How does a protein take hold of a surface crowded with arginine and lysine? These side chains end in positive charges that water solvates well, yet their long stems are greasy, and a binder has to reckon with both. The target here, arsenate reductase from Glaciimonas, presents such a site across its helices and loops, and the binder is a nanobody. Every structure described is a computed model, and calculation rather than experiment decides whether a change strengthens binding, weakens it or leaves it alone.

The target sequence: MITIYHHSRCTVSREALTLLDQLCARENLLLEILDYHQLLLTAPILSDLQKKLGLPMREMIRYHDPKYIRLKLSKADDAGLFQAIVKHPRLLQRPIVIYQNRAIIAYPAELIEPWFYQSRTQ

The starting nanobody: QVQLVESGGGLVQAGGSLRLSCAASRSTLSLYDIGWYRQAPGKQRELVADIDPNGTTDYADSVKGRFTIARDNAKNTAYLQMNSLKPEDTAVYYCNAILDFDPPKQLWGQGTQVTVSS

Predicted structure:
């Protein structure tokens, strides 16, 4: 099963969904769509996403969002960024695609196919 | 052209209360993060209060316990209830709204003056 953290008002997220529909049909996989508007992003969920992404919080945050500036997050440490994203899920970069123990920020959406087929040599 | 209109500012004695309103005529505010900023003469603009579409709030330390931000989606309006006002609360207060979009859409009001006399 492939899971996407999706935002319908984001063009890149809609492109990712189109690519994943085709990929899941081709690979005989189920696609689960999780929309930010309908989902509580809890601390355990965010921690699991970070583990699968292998990225620090600062590389998972939408630093161009006015909410980032409004909350002065350029001055926050990793723990501060974690708490800010849990409190304000809009700050989490999207879309995020998850397969098994791996995840990618699919921005741009074209990153999905190489990431899915490349490998698992590590 | 989408604009935010603030109202409810004015002159009030220290210890008094005011309620600011922020309304939009052409945008549905229910999906926006709404913030109140203030700017006193000679100072930088500062965030006072923030409320998201889910009702999650953030406050500046200088106003915690005295100010309350709220939204009324049926009236397409946000409010800032200001209690126990102090002379240092004197400023122009601005409403701001941010839509979670790529790129994010942002709206600003023209500001409303709040003056607190000692």
């Amino acid at each position: 099963m492939i899971t996407i953290y999706h935002h319908s008002r984001c063009t890149v997220s809609r492109e990712a969904l189109t690519l994943l529909d085709q990929l899941c049909a081709r690979e005989n996989l189920l696609l689960e769509i999780l929309d930010y508007h309908q989902l509580l992003l809890t601390a355990p969920i965010l921690s699991d996403l970070q583990k699968k992404l292998g990225l620090p919080m600062r590389e998972m945050i939408r630093y161009h969002d006015p909410k980032y500036i409004r909350l002065k997050l350029s001055k926050a440490d990793d723990a501060g960024l974690f708490q800010a994203i849990v409190k304000h899920p809009r700050l989490l970069q999207r879309p995020i695609v998850i397969y098994q123990n791996r995840a990618i920020i699919a921005y741009p959406a074209e990153l999905i196919e190489p990431w899915f087929y490349q490998s698992r040599t590590q | 052209q989408v604009q935010l209109v603030e109202s409810g500012g004015g002159l009030v004695q220290a210890g008094g209360s005011l309620r600011l309103s922020c309304a939009a005529s052409r945008s549905t505010l229910s999906l926006y993060d709404i913030g109140w900023y203030r700017q006193a003469p000679g100072k930088q603009r500062e965030l006072v209060a923030d409320i998201d579409p889910n009702g999650t709030t953030d406050y500046a330390d200088s106003v915690k316990g005295r100010f309350t931000i709220a939204r009324d989606n049926a009236k397409n309006t946000a409010y800032l209830q200001m209690n126990s006002l102090k002379p240092e609360d004197t400023a122009v207060y601005y409403c701001n709204a941010i839509l979670d979009f790529d790129p994010p859409k942002q709206l600003w009001g023209q500001g409303t003056q709040v003056t607190v006399s000692s």

Numbering runs sequentially along each chain, not by an antibody scheme. At the start, the binder's CDR1, CDR2 and nearby framework face the target's helical residues K67, R70 and K87, while CDR3 reaches toward the target's loop residues H7, R9, R62 and R94. Each variant is built on the best design so far, called the reference, and compared with it.

The binder's D52, in CDR2, only grazes the target's H88. What happens to predicted affinity when D52N is introduced? It holds about steady, and the reference stays. The new asparagine forms a hydrogen bond to the backbone of the target's K87. An amide can donate a hydrogen bond where a carboxylate cannot, but that gain may be offset by giving up a negative charge near a positive surface.

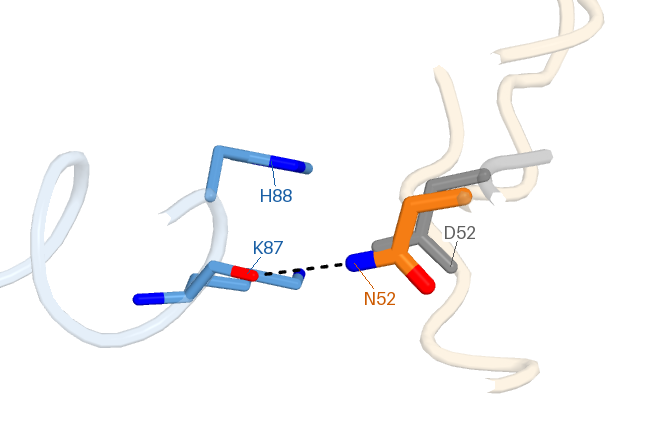
D52N beside the target's K87 and H88, with the old side chain in gray, the new one in orange and target residues in blue. Each close-up shows one of several predicted models, with close polar atoms joined by dashes; the description keeps to bonds found in a majority of the models.

Would D52L, at the same aspartate on the fringe of the target's H88, tighten or loosen the modelled grip? It loosens it greatly, and no reliable binding pose emerges. Leucine is bulkier than aspartate or asparagine and has no polar group, so this spot probably needs something small and polar.

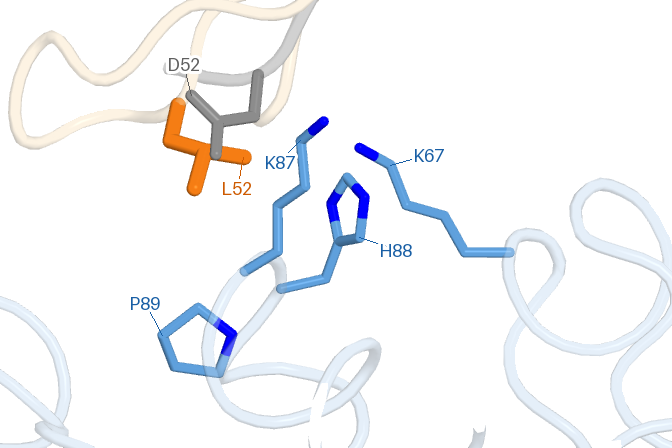
D52L with the target's K67, K87, H88 and P89.

In CDR1, the binder's D33 lies against the target's K67 and R90 and forms salt bridges with them. In CDR3, its P104 rests on the target's D65 and P66. How would binding shift if the binder took on D33G and P104R together? It is predicted to weaken sharply, and the model cannot place the binder with confidence. One swap removes a well-paired charge and the other replaces a rigid ring with a long cation. Either could do harm, and this variant cannot separate them.

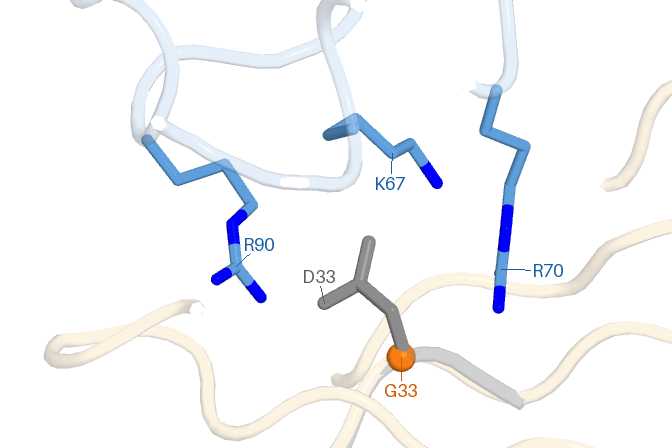
D33G with the target's K67, R70 and R90, the variant overlaid on the reference pose.

Will the target be bound less tightly after D33W alone, which replaces that partner of the target's K67 and R90 with an aromatic ring? Yes, far less tightly by prediction, again without a trustworthy pose. Tryptophan can stack against cations, but here it probably neither fits the space nor makes up for the lost salt bridges.

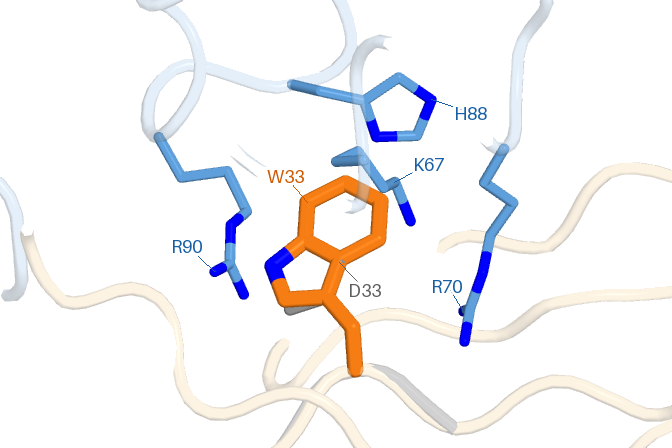
D33W with the target's K67, R70, H88 and R90, the variant overlaid on the reference pose.

Along CDR2, the binder's T56 leans on the target's K87, while its D58 forms a salt bridge with K87 and a hydrogen bond to H88. What happens to computed affinity when T56I and D58E are introduced together? It rises, and this variant becomes the reference. I56 still leans on K87. E58 keeps the polar links and now also nestles against the target's L71, K87 and H88, and the binder's I98 gains contact with the target's K67 and R90. A longer acid and a greasier neighbor plausibly cover more surface without sacrificing charge pairing, though neither swap can take the credit alone.

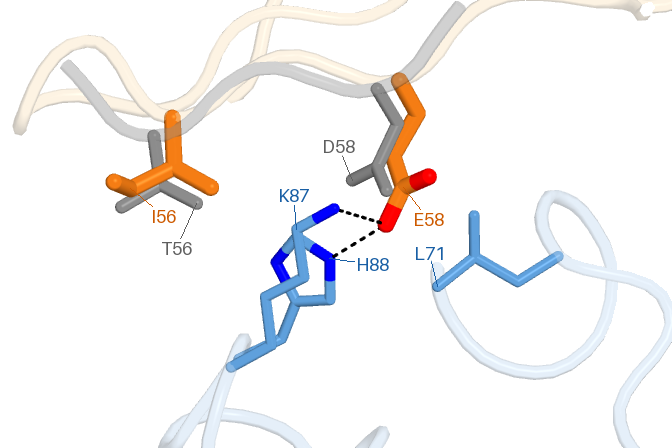
D58E and T56I with the target's L71, K87 and H88.

Would I56F, enlarging the binder residue that lies on the target's K87, tighten or loosen the grip? The prediction is a much looser grip. Phenylalanine still touches K87, but the binder's E58 no longer nestles against the target's H88, and its I98 leaves the target's K67. New polar links, from binder D52 to target H88 and from binder D100 to target R90, do not compensate. The ring may nudge the whole interface out of its snug fit.

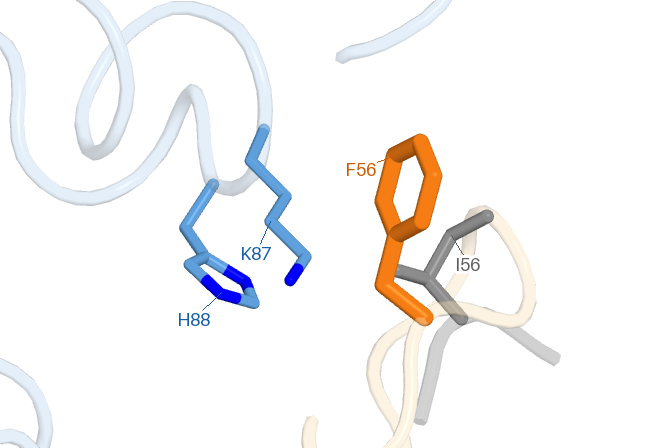
I56F with the target's K87 and H88.

The binder's G35, in CDR1, makes only glancing contact with the target's R70. How would binding shift if the binder took on G35Q? It is expected to weaken drastically, and no convincing pose is found. R70 is already surrounded by the binder's Y37, L47, D50, N96 and I98, so the space that glycine leaves open is probably where the arginine needs to sit.

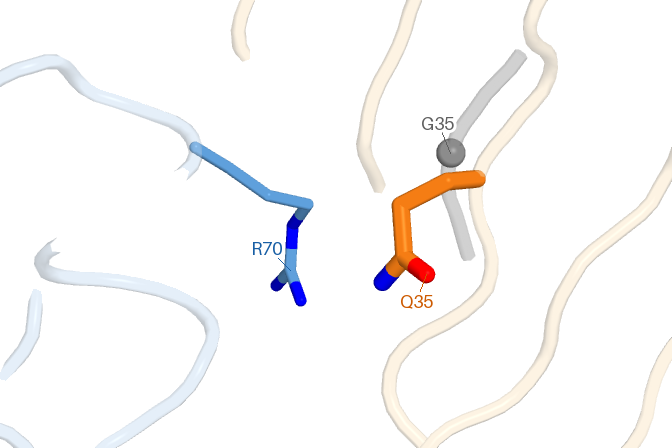
G35Q with the target's R70.

In CDR3, the binder's F101 rests against the target's R9. Will the target be bound less tightly after F101L? No, about equally tightly in the model, so the swap is not kept. Leucine also rests on R9, and its backbone forms a hydrogen bond to the target's R62, while the backbone of the binder's D100 loses its bond to R9. An aromatic ring seems unnecessary for this contact.

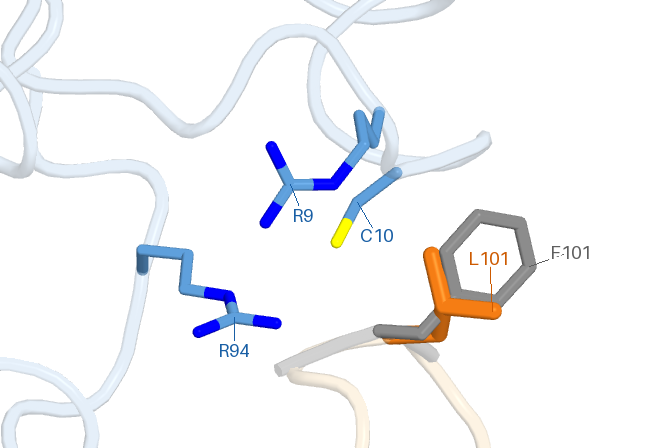
F101L with the target's R9, C10 and R94.

In the current reference, the binder's P104 sits on the target's P66. What happens to predicted affinity when P104H is introduced? It falls. Histidine finds no lasting partner on the target. The binder's P103 takes over the contact with P66 and its F101 meets the target's H7, but backbone hydrogen bonds are lost from binder I98 to target R90 and from binder D100 to target R9. Proline restricts the backbone, so it probably helps hold CDR3 in the shape those bonds require.

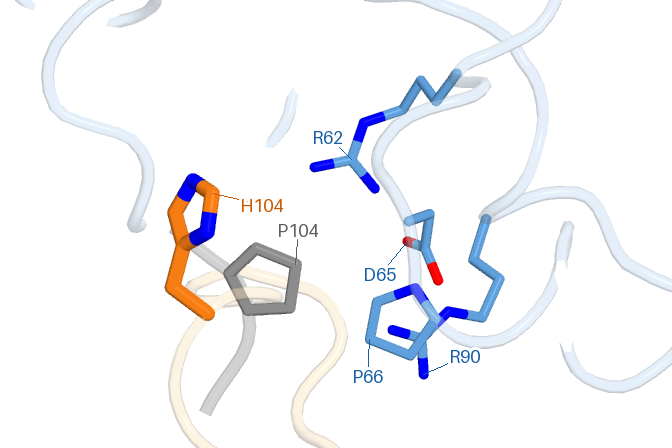
P104H with the target's R62, D65, P66 and R90.

Would G35W, at the binder glycine that just brushes the target's R70, tighten or loosen the modelled grip? It loosens it severely, leaving no dependable pose. Polar glutamine and aromatic tryptophan fare alike here, which suggests that the trouble is bulk itself.

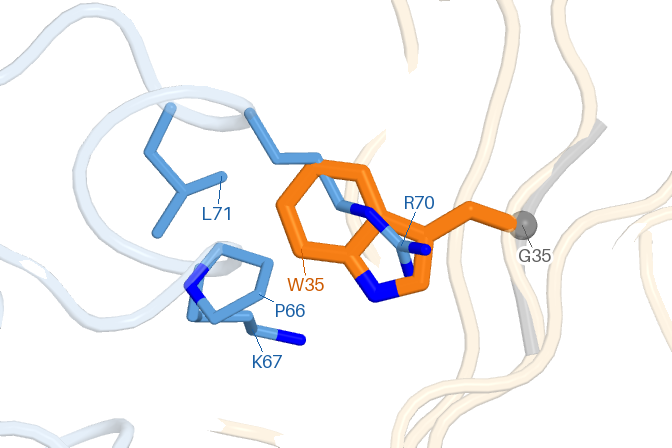
G35W with the target's P66, K67, R70 and L71, the variant overlaid on the reference pose.

With I56 and E58 in place, the binder's D52 skims the target's K87 and H88. How would binding shift if the binder took on D52N now? It is predicted to strengthen, and this variant becomes the reference. Asparagine again bonds to the K87 backbone, and this time it also lies against H88 and forms a hydrogen bond with it. The binder's I56 reaches H88 too, although its D33 loses some close contact with the target's R90. The same swap was neutral earlier, so its value may depend on its CDR2 neighbors.

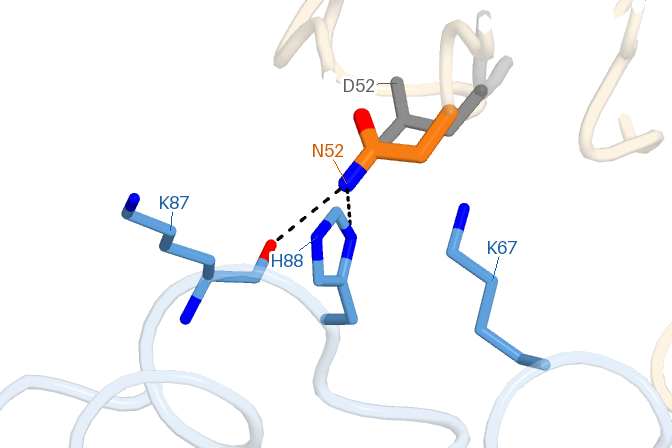
D52N with the target's K67, K87 and H88.

The binder's E58 now lies against the target's L71 and H88, with a hydrogen bond to H88. Will the target be bound less tightly after E58T? Yes, less tightly, the model predicts. Threonine retains only a faint touch on L71, and the binder's I98 slips off the target's K67. The short, neutral side chain probably cannot span the gap to H88, and it offers no charge to the target's nearby K87.

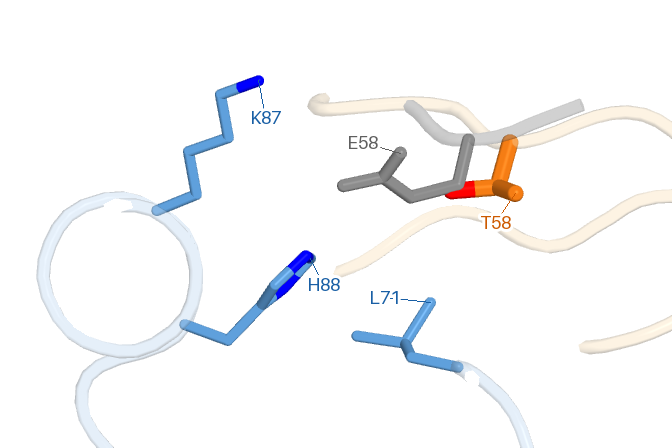
E58T with the target's L71, K87 and H88.

What happens to computed affinity when F101R replaces the binder's ring on the target's R9 with another arginine? It rises, and this variant becomes the reference. R101 lies against R9 just as phenylalanine did, so the contacts do not explain the gain. Arginines can stack on each other despite their like charges, which may be why the pairing is tolerated.

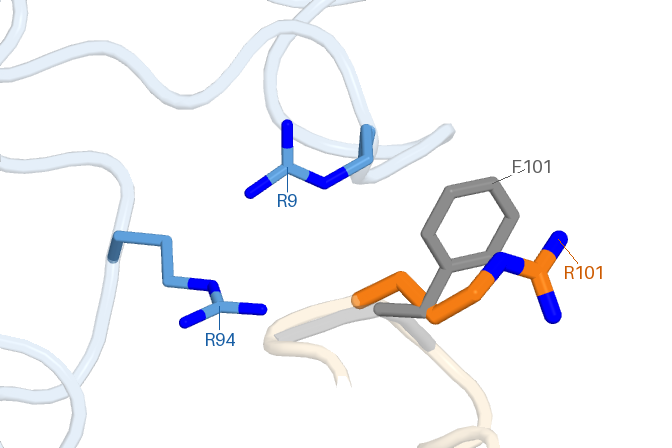
F101R with the target's R9 and R94.

The binder's I98, in CDR3, is tucked among the target's P66, K67, R70 and R90, and its backbone forms a hydrogen bond to R90. Would I98Q tighten or loosen the grip? It is expected to loosen it. Glutamine keeps the backbone bond and still touches P66 and R70, but no longer fits against K67 and R90. The binder also loses a salt bridge from its E58 to the target's K87 and a backbone bond from its L99 to R90. A hydrophobic side chain seems better suited to this nest of proline ring and greasy stems.

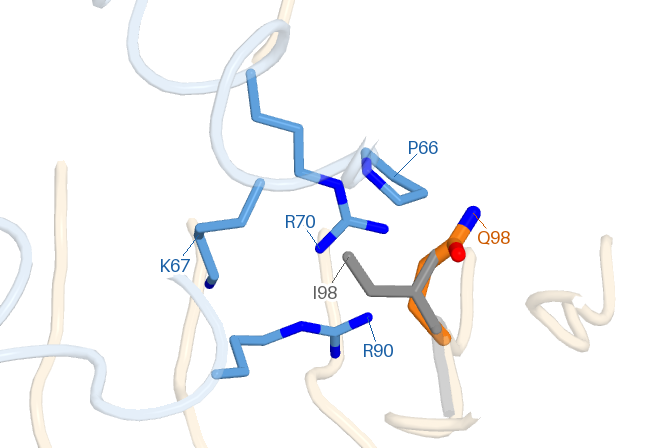
I98Q with the target's P66, K67, R70 and R90.

How would binding shift if the binder took on P104R alone, replacing its proline on the target's P66? It would weaken greatly, by prediction, and the binder has no well-defined pose. As with histidine, losing the proline probably unsettles CDR3, and a long cation may add strain near such a positive site. This swap could have been enough to sink the earlier pairing with D33G, so the effect of that glycine remains unknown.

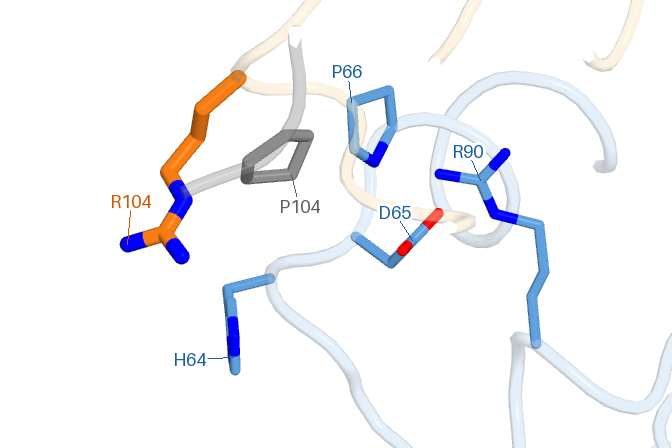
P104R with the target's H64, D65, P66 and R90, the variant overlaid on the reference pose.

The binder's N52 forms hydrogen bonds to the target's K87 backbone and to H88, which it also lies against. Will the target be bound less tightly after N52D restores the original residue? No, about equally tightly in the prediction, and the reference keeps N52. Aspartate only skims K87 and H88, and the binder's I56 leaves H88. In exchange, the binder's T57 backbone bonds to K87, its E58 settles against K87, and its D33 regains close contact with the target's R90. These gains may balance the losses, so the advantage of asparagine is uncertain.

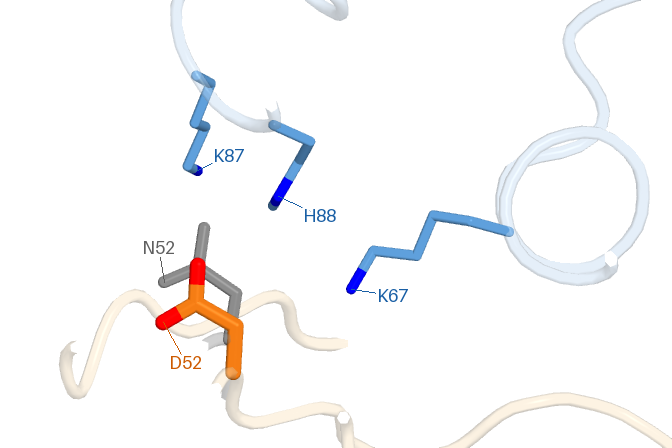
N52D with the target's K67, K87 and H88.

In CDR3, the binder's L99 rests on the target's R9, and its backbone forms a hydrogen bond to the target's R90. What happens to predicted affinity when L99I is introduced? It falls steeply. Isoleucine keeps only a marginal contact with R90. Backbone bonds from binder I98 to R90 and from binder D100 to R9 disappear, and the binder's R101 leaves R9. D100 gains salt bridges with the target's R62 and R90, and the R101 backbone bonds to R62, without rescuing the result. Isoleucine is the same size as leucine but branches next to the backbone, which probably distorts the loop.

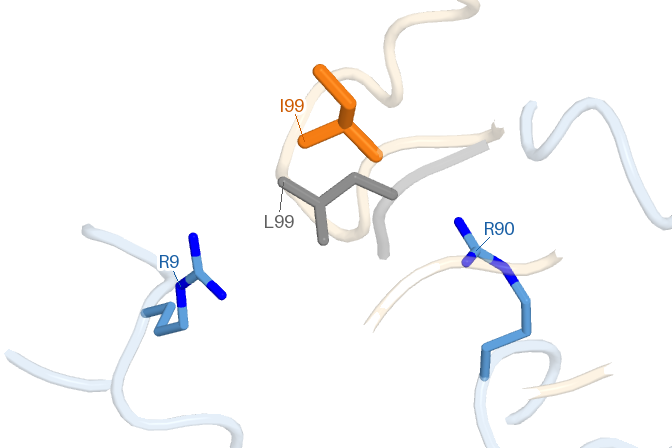
L99I with the target's R9 and R90.

Would R101P, at the binder arginine lying against the target's R9, tighten or loosen the modelled grip? It loosens it markedly. Proline makes no stable contact with the target, and backbone bonds are lost from binder I98 to target R90 and from binder D100 to target H7. The binder's P104 and Q106 pick up contacts with the target's D65 and P66, respectively, and D100 moves away from the like charge of D65, but these changes do not make up the loss. Phenylalanine, leucine and arginine all reach R9, whereas proline probably falls short and bends the loop as well.

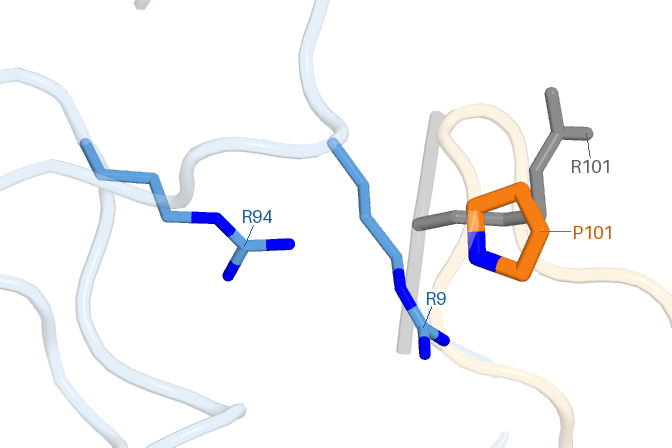
R101P with the target's R9 and R94.

The best design overall carries D52N, T56I, D58E and F101R. It is predicted to bind far better than the starting nanobody, and its interface is modelled with confidence.

Its sequence: QVQLVESGGGLVQAGGSLRLSCAASRSTLSLYDIGWYRQAPGKQRELVADINPNGITEYADSVKGRFTIARDNAKNTAYLQMNSLKPEDTAVYYCNAILDRDPPKQLWGQGTQVTVSS

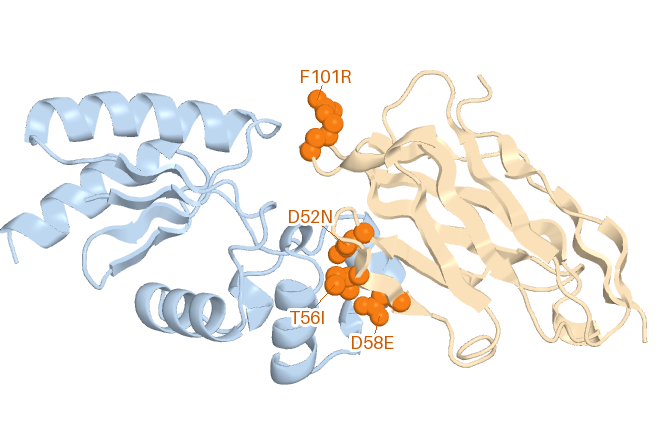
The whole final complex, with the target in pale blue, the binder in pale orange and the side chains that differ from the start as orange spheres.

So what does this target want from a binder? The predictions favor acids placed against its positive charges: binder D33 with target K67 and R90, D50 with K67 and R70, D100 with R94, and D102 with R62 and R94. Of these, only D33 is tested by a swap. The target's R70 sits among the binder's Y37, L47, N96 and I98, and appears to need the room left by glycine at binder position 35. Near the target's K87 and H88, the models favor a long acid at binder position 58 together with isoleucine at 56, and a small polar residue at 52, where asparagine has at most an uncertain edge over aspartate.

In CDR3, the predictions favor hydrophobic isoleucine at 98, leucine at 99, proline at 104, and a side chain at 101 that reaches the target's R9, with arginine the best of those tried. They disfavor added bulk at binder positions 33 and 35, leucine at 52, phenylalanine at 56, a short neutral residue at 58 and polar glutamine at 98. They also disfavor swaps likely to reshape CDR3, such as isoleucine at 99, proline at 101 or the loss of proline at 104, probably because that loop meets the target's H7, R9 and R90 through its backbone as well as its side chains.